# Nanobody variants against Prevotellaceae ACR

Target, ACR from Prevotellaceae: MSSKDAYIVPLRSVQHEAVARTLHLSNDYFADLEQSEIIGGDVKVEMRVRFGAGDTYLFTYKGEGTVVVACDRCLDPTTIPIVFEEELRVGYDDDNADADLIVIPFSQTHYDTAWDIFESIALNLPLQRVHPEGECNADMMSRFSAEEDSEDNSTDFSS

Starting nanobody, numbered sequentially along the chain: QVQLVESGGGLVRTGGSLRLSCAASGSVSRMNIVKWYRQAPGLQREWIATIVGEPTPRYASSVEGRFTGSRENEETVYLYLNNLEPEDTAVYYCEVFILADSETYWGQGTQVTVSS

Co-folded model of the target and the binder:
């Protein structure tokens, strides 16, 4: 099965029967998106899609796994555990004030979920993405400390 | 089997510019984290830049403002060396983390010589 086909939902089919899929987001999923925040991962996502009142599709995502990012301190790769549950509504009417409705044209027959899933993952990352304490690359941490000392050595020159 | 090749080094006058290349070959997936180092004769190897994605490279203070890293594609990264000075004379190396392999690789280096 093509990885791209797994994220594509035929909307007309959902009108007749709800869709449930298990998606496995591998390093290729993150690499194939036009983004640079997450370099890879291993994430299992349970996706459910149903059609409801007001010509609205309800997408439910429940995900669990890990992602790989550059550590904010040492810049070496670090693995971040993630768990998330997100619910997104997709429809044609942008006057719905009670919900975050994703509005699509009436002419759209398929919905690509890849970006919604990525955004759900990104929203569930911690603001500071670092290795656990003591696990940063010691050589890089030492180099940053040495540069800080060099930049702040004006007192050495004055004394 | 991944092979990294640095290129673009050479002899240049003070104030000149060079573009270094770090390119992967073989059965290579994406270069996820690329670090540049340099080593002058008799000195310790010095970290100078890390390139993760665009546009977020980080630089050592000794080169910030003069050197610029950029990703050309998934298998090639450049380091632009501007306003070169004799103290920039060194062998320049790239170190590459490739997530698909969970491995880090080093190149053989490319010589940069800056004449006064």
């Amino acid at each position: 099965m093509s990885s791209k086909d797994a994220y594509i939902v035929p909307l007309r089919s959902v009108q007749h029967e709800a869709v449930a899929r298990t998606l496995h987001l591998s390093n290729d999923y993150f690499a194939d998106l036009e983004q640079s925040e997450i370099i890879g991962g291993d994430v299992k996502v349970e996706m459910r899609v149903r059609f409801g009142a007001g010509d609205t599709y309800l997408f439910t995502y429940k995900g669990e796994g890990t992602v790989v990012v550059a550590c904010d301190r040492c810049l070496d790769p670090t693995t971040i555990p993630i768990v998330f549950e997100e619910e997104l509504r997709v429809g044609y009417d942008d006057d719905n004030a009670d919900a975050d409705l994703i509005v699509i044209p009436f002419s759209q027959t398929h919905y690509d979920t890849a970006w919604d899933i990525f955004e759900s993952i990104a929203l569930n990352l911690p603001l500071q993405r670092v290795h656990p304490e003591g696990e940063c690359n010691a050589d890089m941490m030492s180099r940053f400390s040495a540069e800080e000392d060099s930049e702040d050595n004006s007192t050495d020159f004055s004394s | 089997q991944v092979q990294l090749v640095e290129s673009g080094g050479g002899l240049v006058r003070t104030g000149g510019s060079l573009r270094l290349s770090c390119a992967a070959s073989g059965s290579v997936s994406r270069m996820n984290i690329v670090k540049w180092y340099r080593q002058a004769p008799g000195l310790q190897r010095e970290w100078i830049a890390t390139i993760v994605g665009e546009p977020t490279p980080r630089y050592a203070s000794s080169v910030e403002g003069r050197f610029t890293g950029s990703r050309e594609n998934e298998e090639t990264v450049y380091l632009y060396l501007n306003n070169l000075e004799p103290e920039d004379t060194a062998v320049y190396y790239c170190e590459v983390f490739i997530l698909a392999d969970s491995e880090t690789y080093w190149g053989q280096g490319t010589q940069v010589t800056v004449s006064s």

All structures and outcomes here are computed predictions about the binding interface, not measurements.

## 1. T50I

Think of T50I as a large predicted downgrade to binding. In the starting design, CDR2 residue Thr50 rests against the target's Leu75. Isoleucine looks like a natural partner for leucine, yet the variant has no reliable pose. Perhaps the site needs threonine's smaller size.

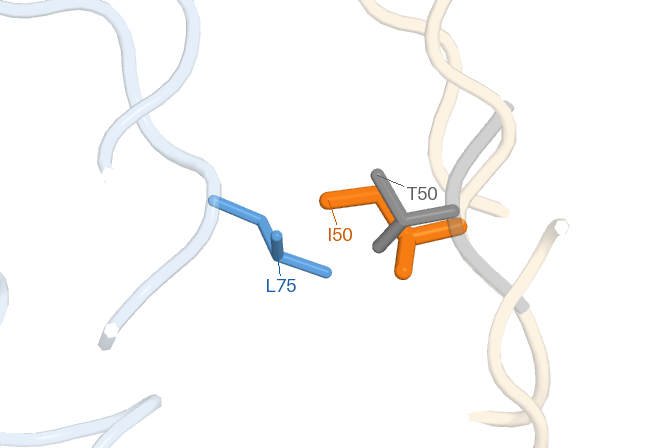
T50I beside target Leu75, with the old side chain gray, the new one orange and target residues blue. These views use one predicted model apiece and draw its polar contacts as dashes; the text follows the consensus of the predictions, so the two can differ.

## 2. I33F

The interaction made by the I33F variant is predicted to lose much of the running best's strength. Ile33, in CDR1, nestles among the target's Ile39, Asp76 and Pro77. With phenylalanine the complex cannot be placed confidently, suggesting that a rigid ring fits this space poorly.

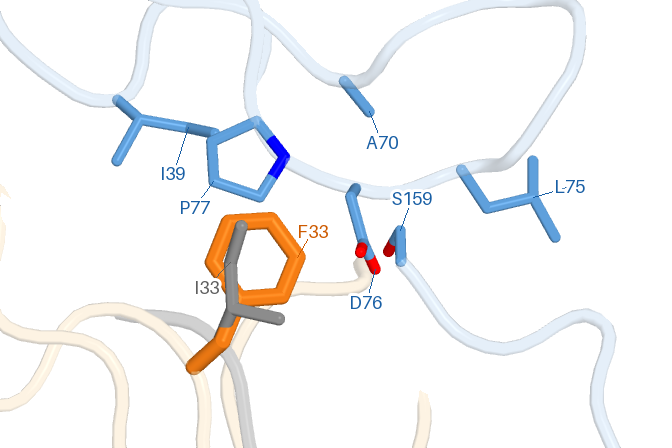
I33F with target Ile39, Ala70, Leu75, Asp76 and Pro77.

## 3. E54R

My guess from the modelling is that E54R greatly strengthens binding. Glu54, in CDR2, makes a backbone hydrogen bond to the target's Ser36. Arg54 instead lies against target Glu37 and Arg129. A long, non-acidic side chain plausibly suits Glu37 better, despite the like charge of Arg129.

The binder's Arg30 also gains a hydrogen bond to the backbone of target Gln35, and its Pro55 meets target Ala70 and Leu75. This variant becomes the running best.

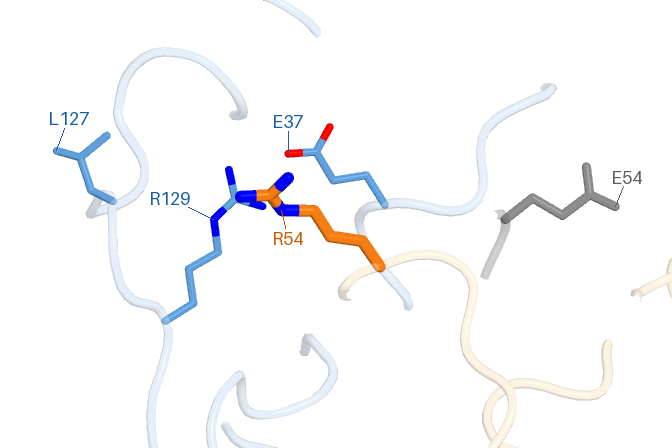
E54R near target Glu37, Leu127 and Arg129, with the old binder laid onto the new pose.

## 4. R58Q

Think of R58Q as a predicted downgrade to binding. In the running best, CDR2 residue Arg58 spans the target's Leu75 and Phe144. The shorter, uncharged glutamine keeps only Leu75. The pose shifts, bringing the binder's Lys35 to target Cys74 and Leu75 but separating its Arg54 from target Glu37. Arginine's reach may help hold the orientation.

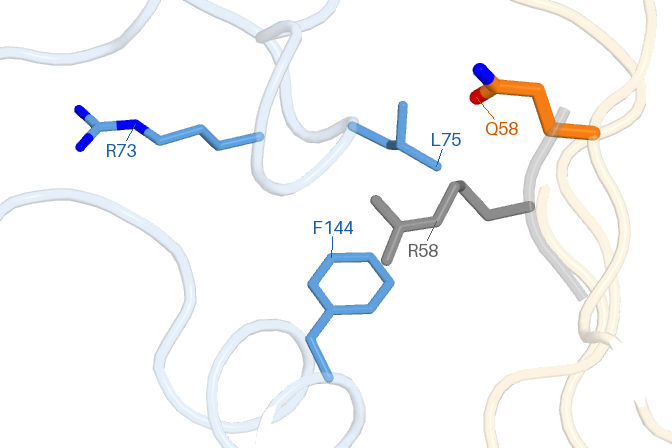
R58Q with target Arg73, Leu75 and Phe144.

## 5. R54G

The R54G variant's interaction is predicted to be far weaker than the running best's. Glycine gives up the contacts with target Glu37 and Arg129 and only grazes Ser36. The binder shifts, and its Pro55 leaves target Ala70 and Leu75. Simply lacking an acid at position 54 seems insufficient without a side chain to cover the surface.

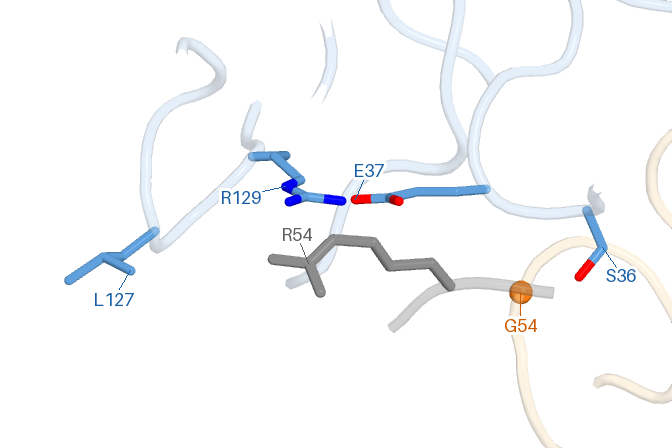
R54G with target Ser36, Glu37, Leu127 and Arg129.

## 6. F97Y+L99I

My guess from the prediction is that F97Y+L99I leaves binding about unchanged. Both replacements are in CDR3. Tyr97 keeps an aromatic ring against the target's Pro77. Ile99 retains leucine's contacts with target Asn27, Ile39 and Val68, dropping Gly40. The conservative pair appears tolerated, but it is not carried forward.

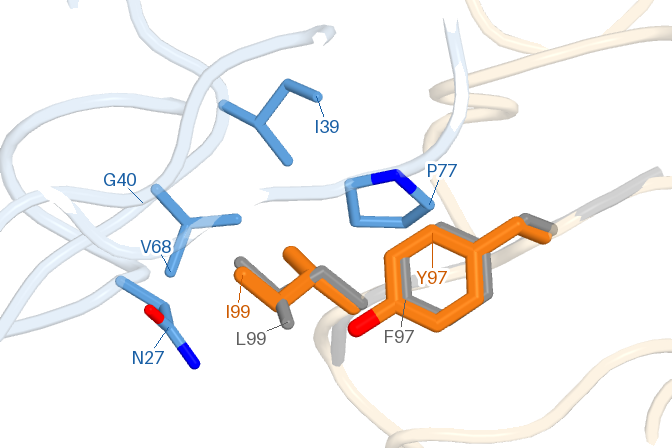
F97Y+L99I with target Asn27, Ile39, Gly40, Val68 and Pro77.

## 7. F97V

Think of F97V as a major downgrade to predicted binding. Valine removes the ring that sits on the target's Pro77, and no dependable pose emerges. Aromatic faces pair well with proline, and since the tyrosine-bearing variant holds up, the ring is probably what matters.

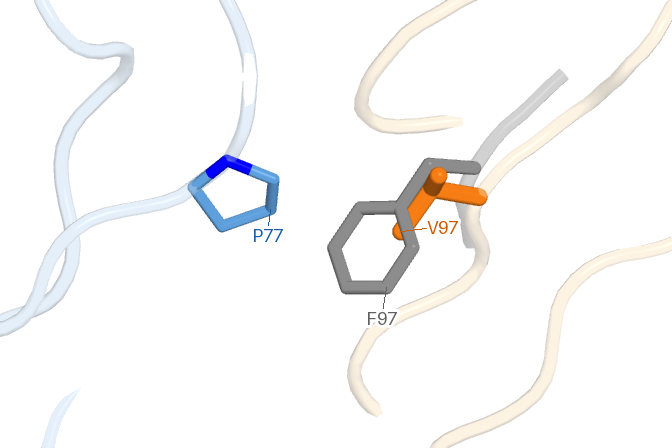
F97V beside target Pro77.

## 8. K35I

The interaction made by the K35I variant is predicted to weaken sharply against the running best. The binder's Lys35 forms a salt bridge with target Asp76 and touches Met140. Isoleucine cannot pair with the acid, which likely explains why the modelled placement becomes uncertain.

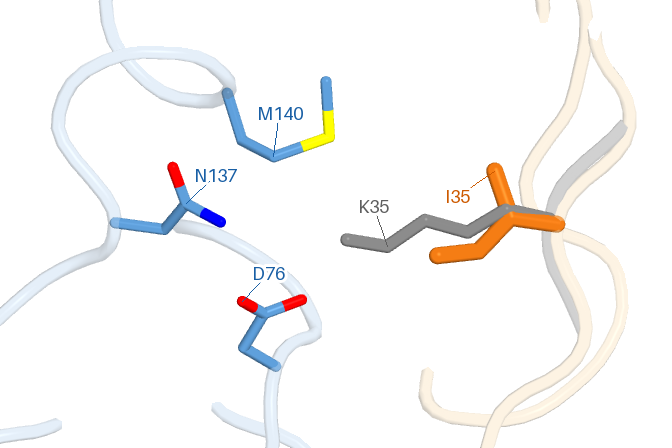
K35I near target Asp76, Asn137 and Met140, with the variant laid onto the earlier pose.

## 9. R58I

Going by the model, my guess is that R58I greatly weakens binding. Arg58's target neighbours, Leu75 and Phe144, are hydrophobic, yet isoleucine yields no trustworthy pose. As with glutamine, the missing feature may be arginine's length or charge.

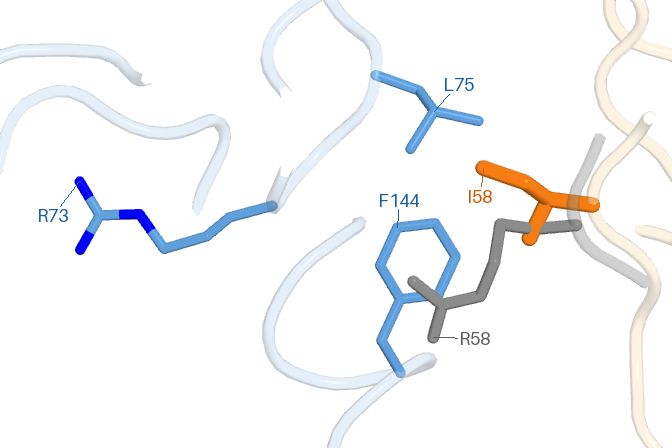
R58I near target Arg73, Leu75 and Phe144, with the variant laid onto the earlier pose.

## 10. T56W+R58Y

Think of T56W+R58Y as a steep predicted downgrade to binding. In CDR2, Thr56 only brushes the target's Leu75, and Trp56 finds no consistent partner. Tyr58 keeps Leu75 but loses target Phe144. The pose moves, parting the binder's Arg54 from target Arg129. This variant cannot separate the effects of its replacements.

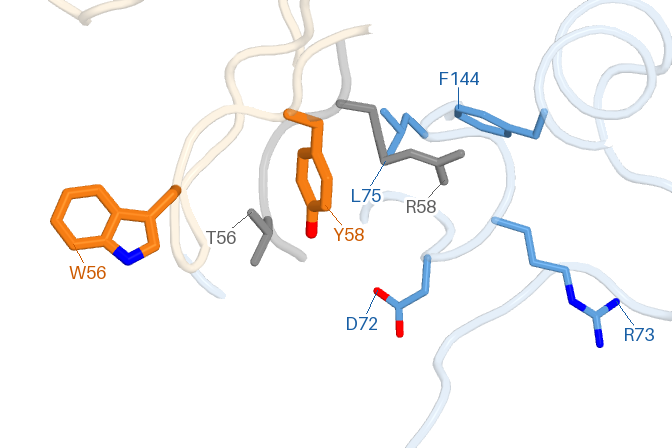
T56W+R58Y with target Asp72, Arg73, Leu75 and Phe144.

## 11. G53Q

The interaction made by the G53Q variant is predicted to roughly keep the strength of the running best. In CDR2, Gln53 leans on the target's Ser36, which glycine scarcely reaches. Meanwhile target Ala70 trades the binder's Val52 and Pro55 for Ile33, and the hydrogen bond to target Gln35 disappears. Gains and losses may cancel, and Gly53 stays.

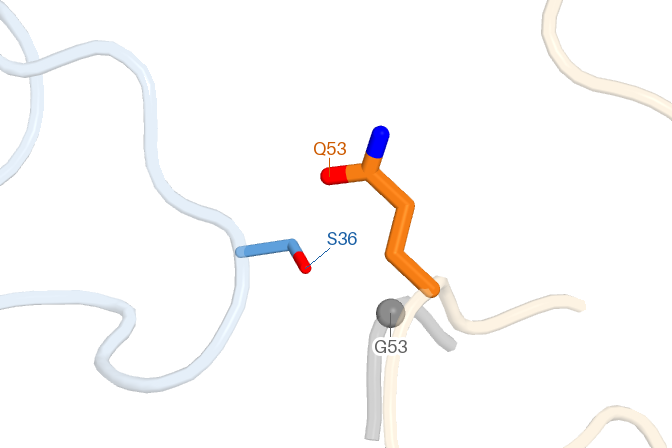
G53Q beside target Ser36.

## 12. P55L

My guess from the computation is that P55L weakens binding severely. The binder's Pro55 fits against target Ala70 and Leu75, while the leucine variant has no convincing pose. Proline restricts the backbone, so it may shape CDR2 as well as supply a compact nonpolar surface.

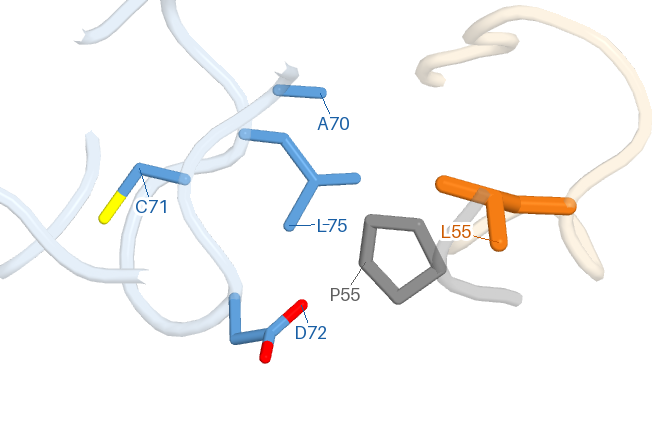
P55L near target Ala70, Cys71, Asp72 and Leu75, with the variant laid onto the earlier pose.

## 13. T50Y

Think of T50Y as a large step down in predicted binding. Tyr50 keeps the target's Leu75 and adds Ala70, but the pose shifts. The binder's Arg54 loses target Glu37, and its Glu95 approaches the like-charged target Asp76. Together with the isoleucine result, this suggests little room beyond threonine's size.

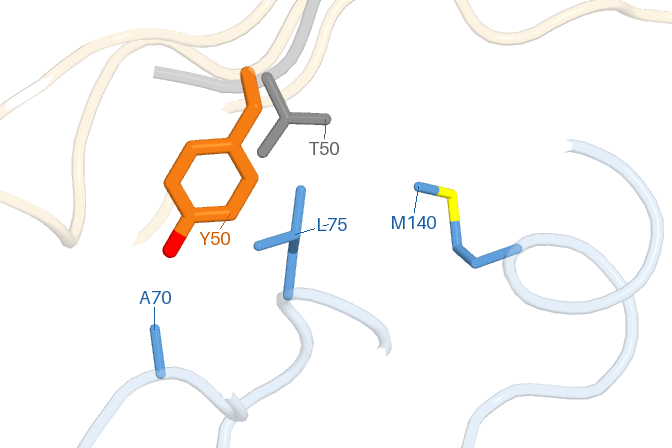
T50Y with target Ala70, Leu75 and Met140.

## 14. N32S+T56V

The N32S+T56V variant is predicted to interact far more weakly than the running best. In CDR1, Asn32 lies against the target's Ile39, which the shorter serine hardly reaches. Val56, like threonine, only skims target Leu75. The binder's Arg30 also loses its hydrogen bond to target Gln35. Reduced cover of Ile39 is a plausible cause, but neither replacement is tested alone.

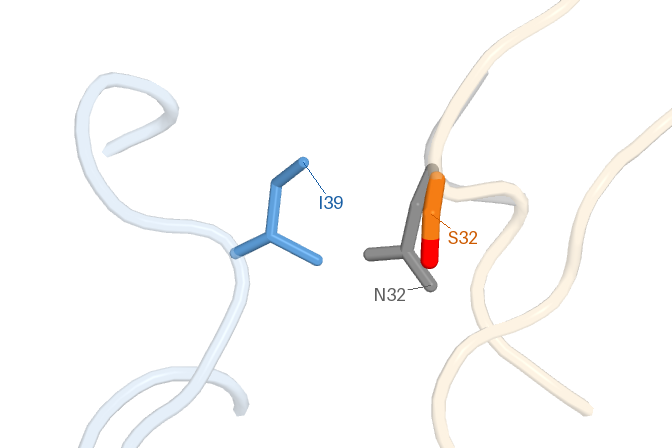
The N32S replacement beside target Ile39.

## 15. G53H+R58V

My guess, based on the modelling, is that G53H+R58V weakens binding considerably. Histidine adds bulk near the target's Ser36, valine removes the long side chain spanning target Leu75 and Phe144, and the pose is unresolved. Earlier results at position 58 make valine the likelier cause, though histidine may contribute.

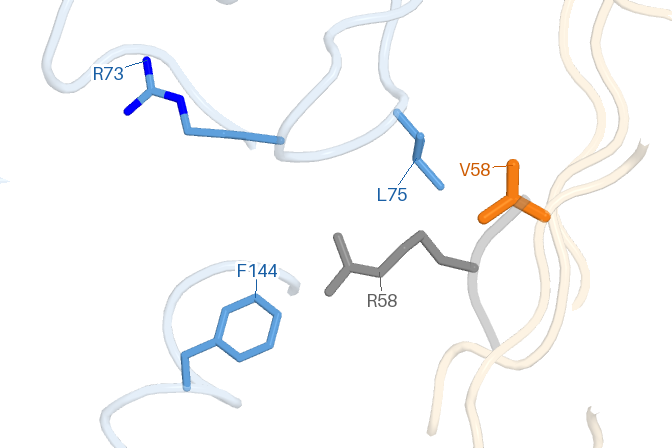
The R58V replacement with target Arg73, Leu75 and Phe144.

## 16. R58Y

Think of R58Y alone as a large predicted downgrade to binding. Tyr58 again touches the target's Leu75 without Phe144. In the shifted pose, the binder's Trp47 also loses Phe144, and its Arg54 loses target Glu37. Tyrosine thus suffices for a loss like that of variant 10, and a bulky ring appears to be no substitute for arginine.

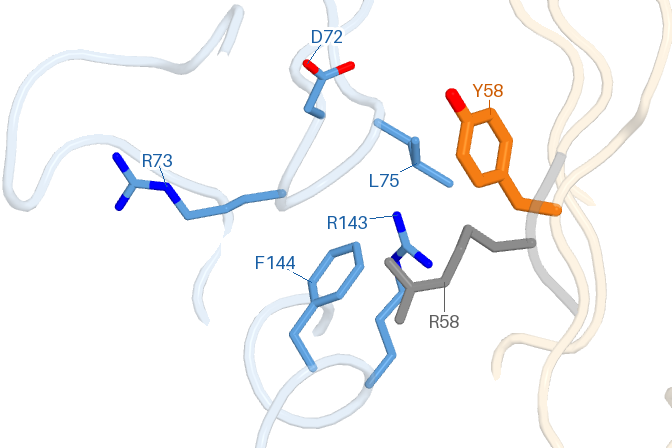
R58Y with target Asp72, Arg73, Leu75, Arg143 and Phe144.

## 17. R54W+L99V

The interaction made by the R54W+L99V variant is predicted to gain strength over the running best. Trp54 stays against the target's Glu37 and removes the positive charge beside Arg129. Val99 retains target Asn27, Ile39 and Val68, giving up Gly40.

The binder's Gly53 gains a backbone hydrogen bond to target Ser36, and its Ile33 reaches target Ala70, while the Arg30 bond to target Gln35 and the Pro55 contact with Ala70 are lost. Relief of charge repulsion may help, but neither replacement can be credited alone. Both are carried forward.

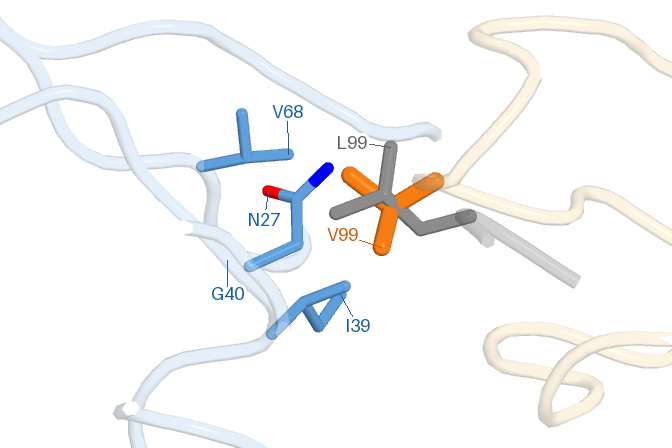
The L99V replacement with target Asn27, Ile39, Gly40 and Val68.

## The resulting design

Variant 17 is the best overall. It differs from the start by E54W+L99V and is predicted to bind far better, with a confidently modelled interface.

Final sequence: QVQLVESGGGLVRTGGSLRLSCAASGSVSRMNIVKWYRQAPGLQREWIATIVGWPTPRYASSVEGRFTGSRENEETVYLYLNNLEPEDTAVYYCEVFIVADSETYWGQGTQVTVSS

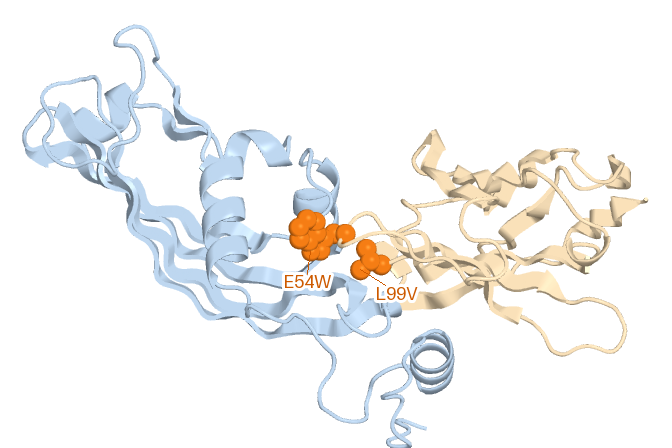
The final complex, with the target pale blue, the binder pale orange and side chains that differ from the start as orange spheres.

## What this target wants

The predictions favor a close fit along the target's Leu75, Asp76 and Pro77. On the binder, that means a small Thr50 and compact Pro55 against Leu75, Lys35 paired with Asp76, and an aliphatic Ile33 and aromatic residue 97 against Pro77. The binder's Arg58 links Leu75 to target Phe144, while framework Trp47, never varied, covers target Met140, Arg143 and Phe144.

Beside target Glu37, they favor a large, non-acidic side chain at binder position 54, such as arginine or, tested only with Val99, tryptophan. Target Ile39 is covered by the binder's Asn32, Ile33 and residue 99, where leucine, isoleucine and valine all appear workable.

They argue against extra bulk at binder positions 33 and 50, glycine or glutamate at 54, and losing Lys35, Pro55, Arg58 or the ring at 97. A hydrophobic neighbour on the target is not reason enough to install a larger or greasier side chain.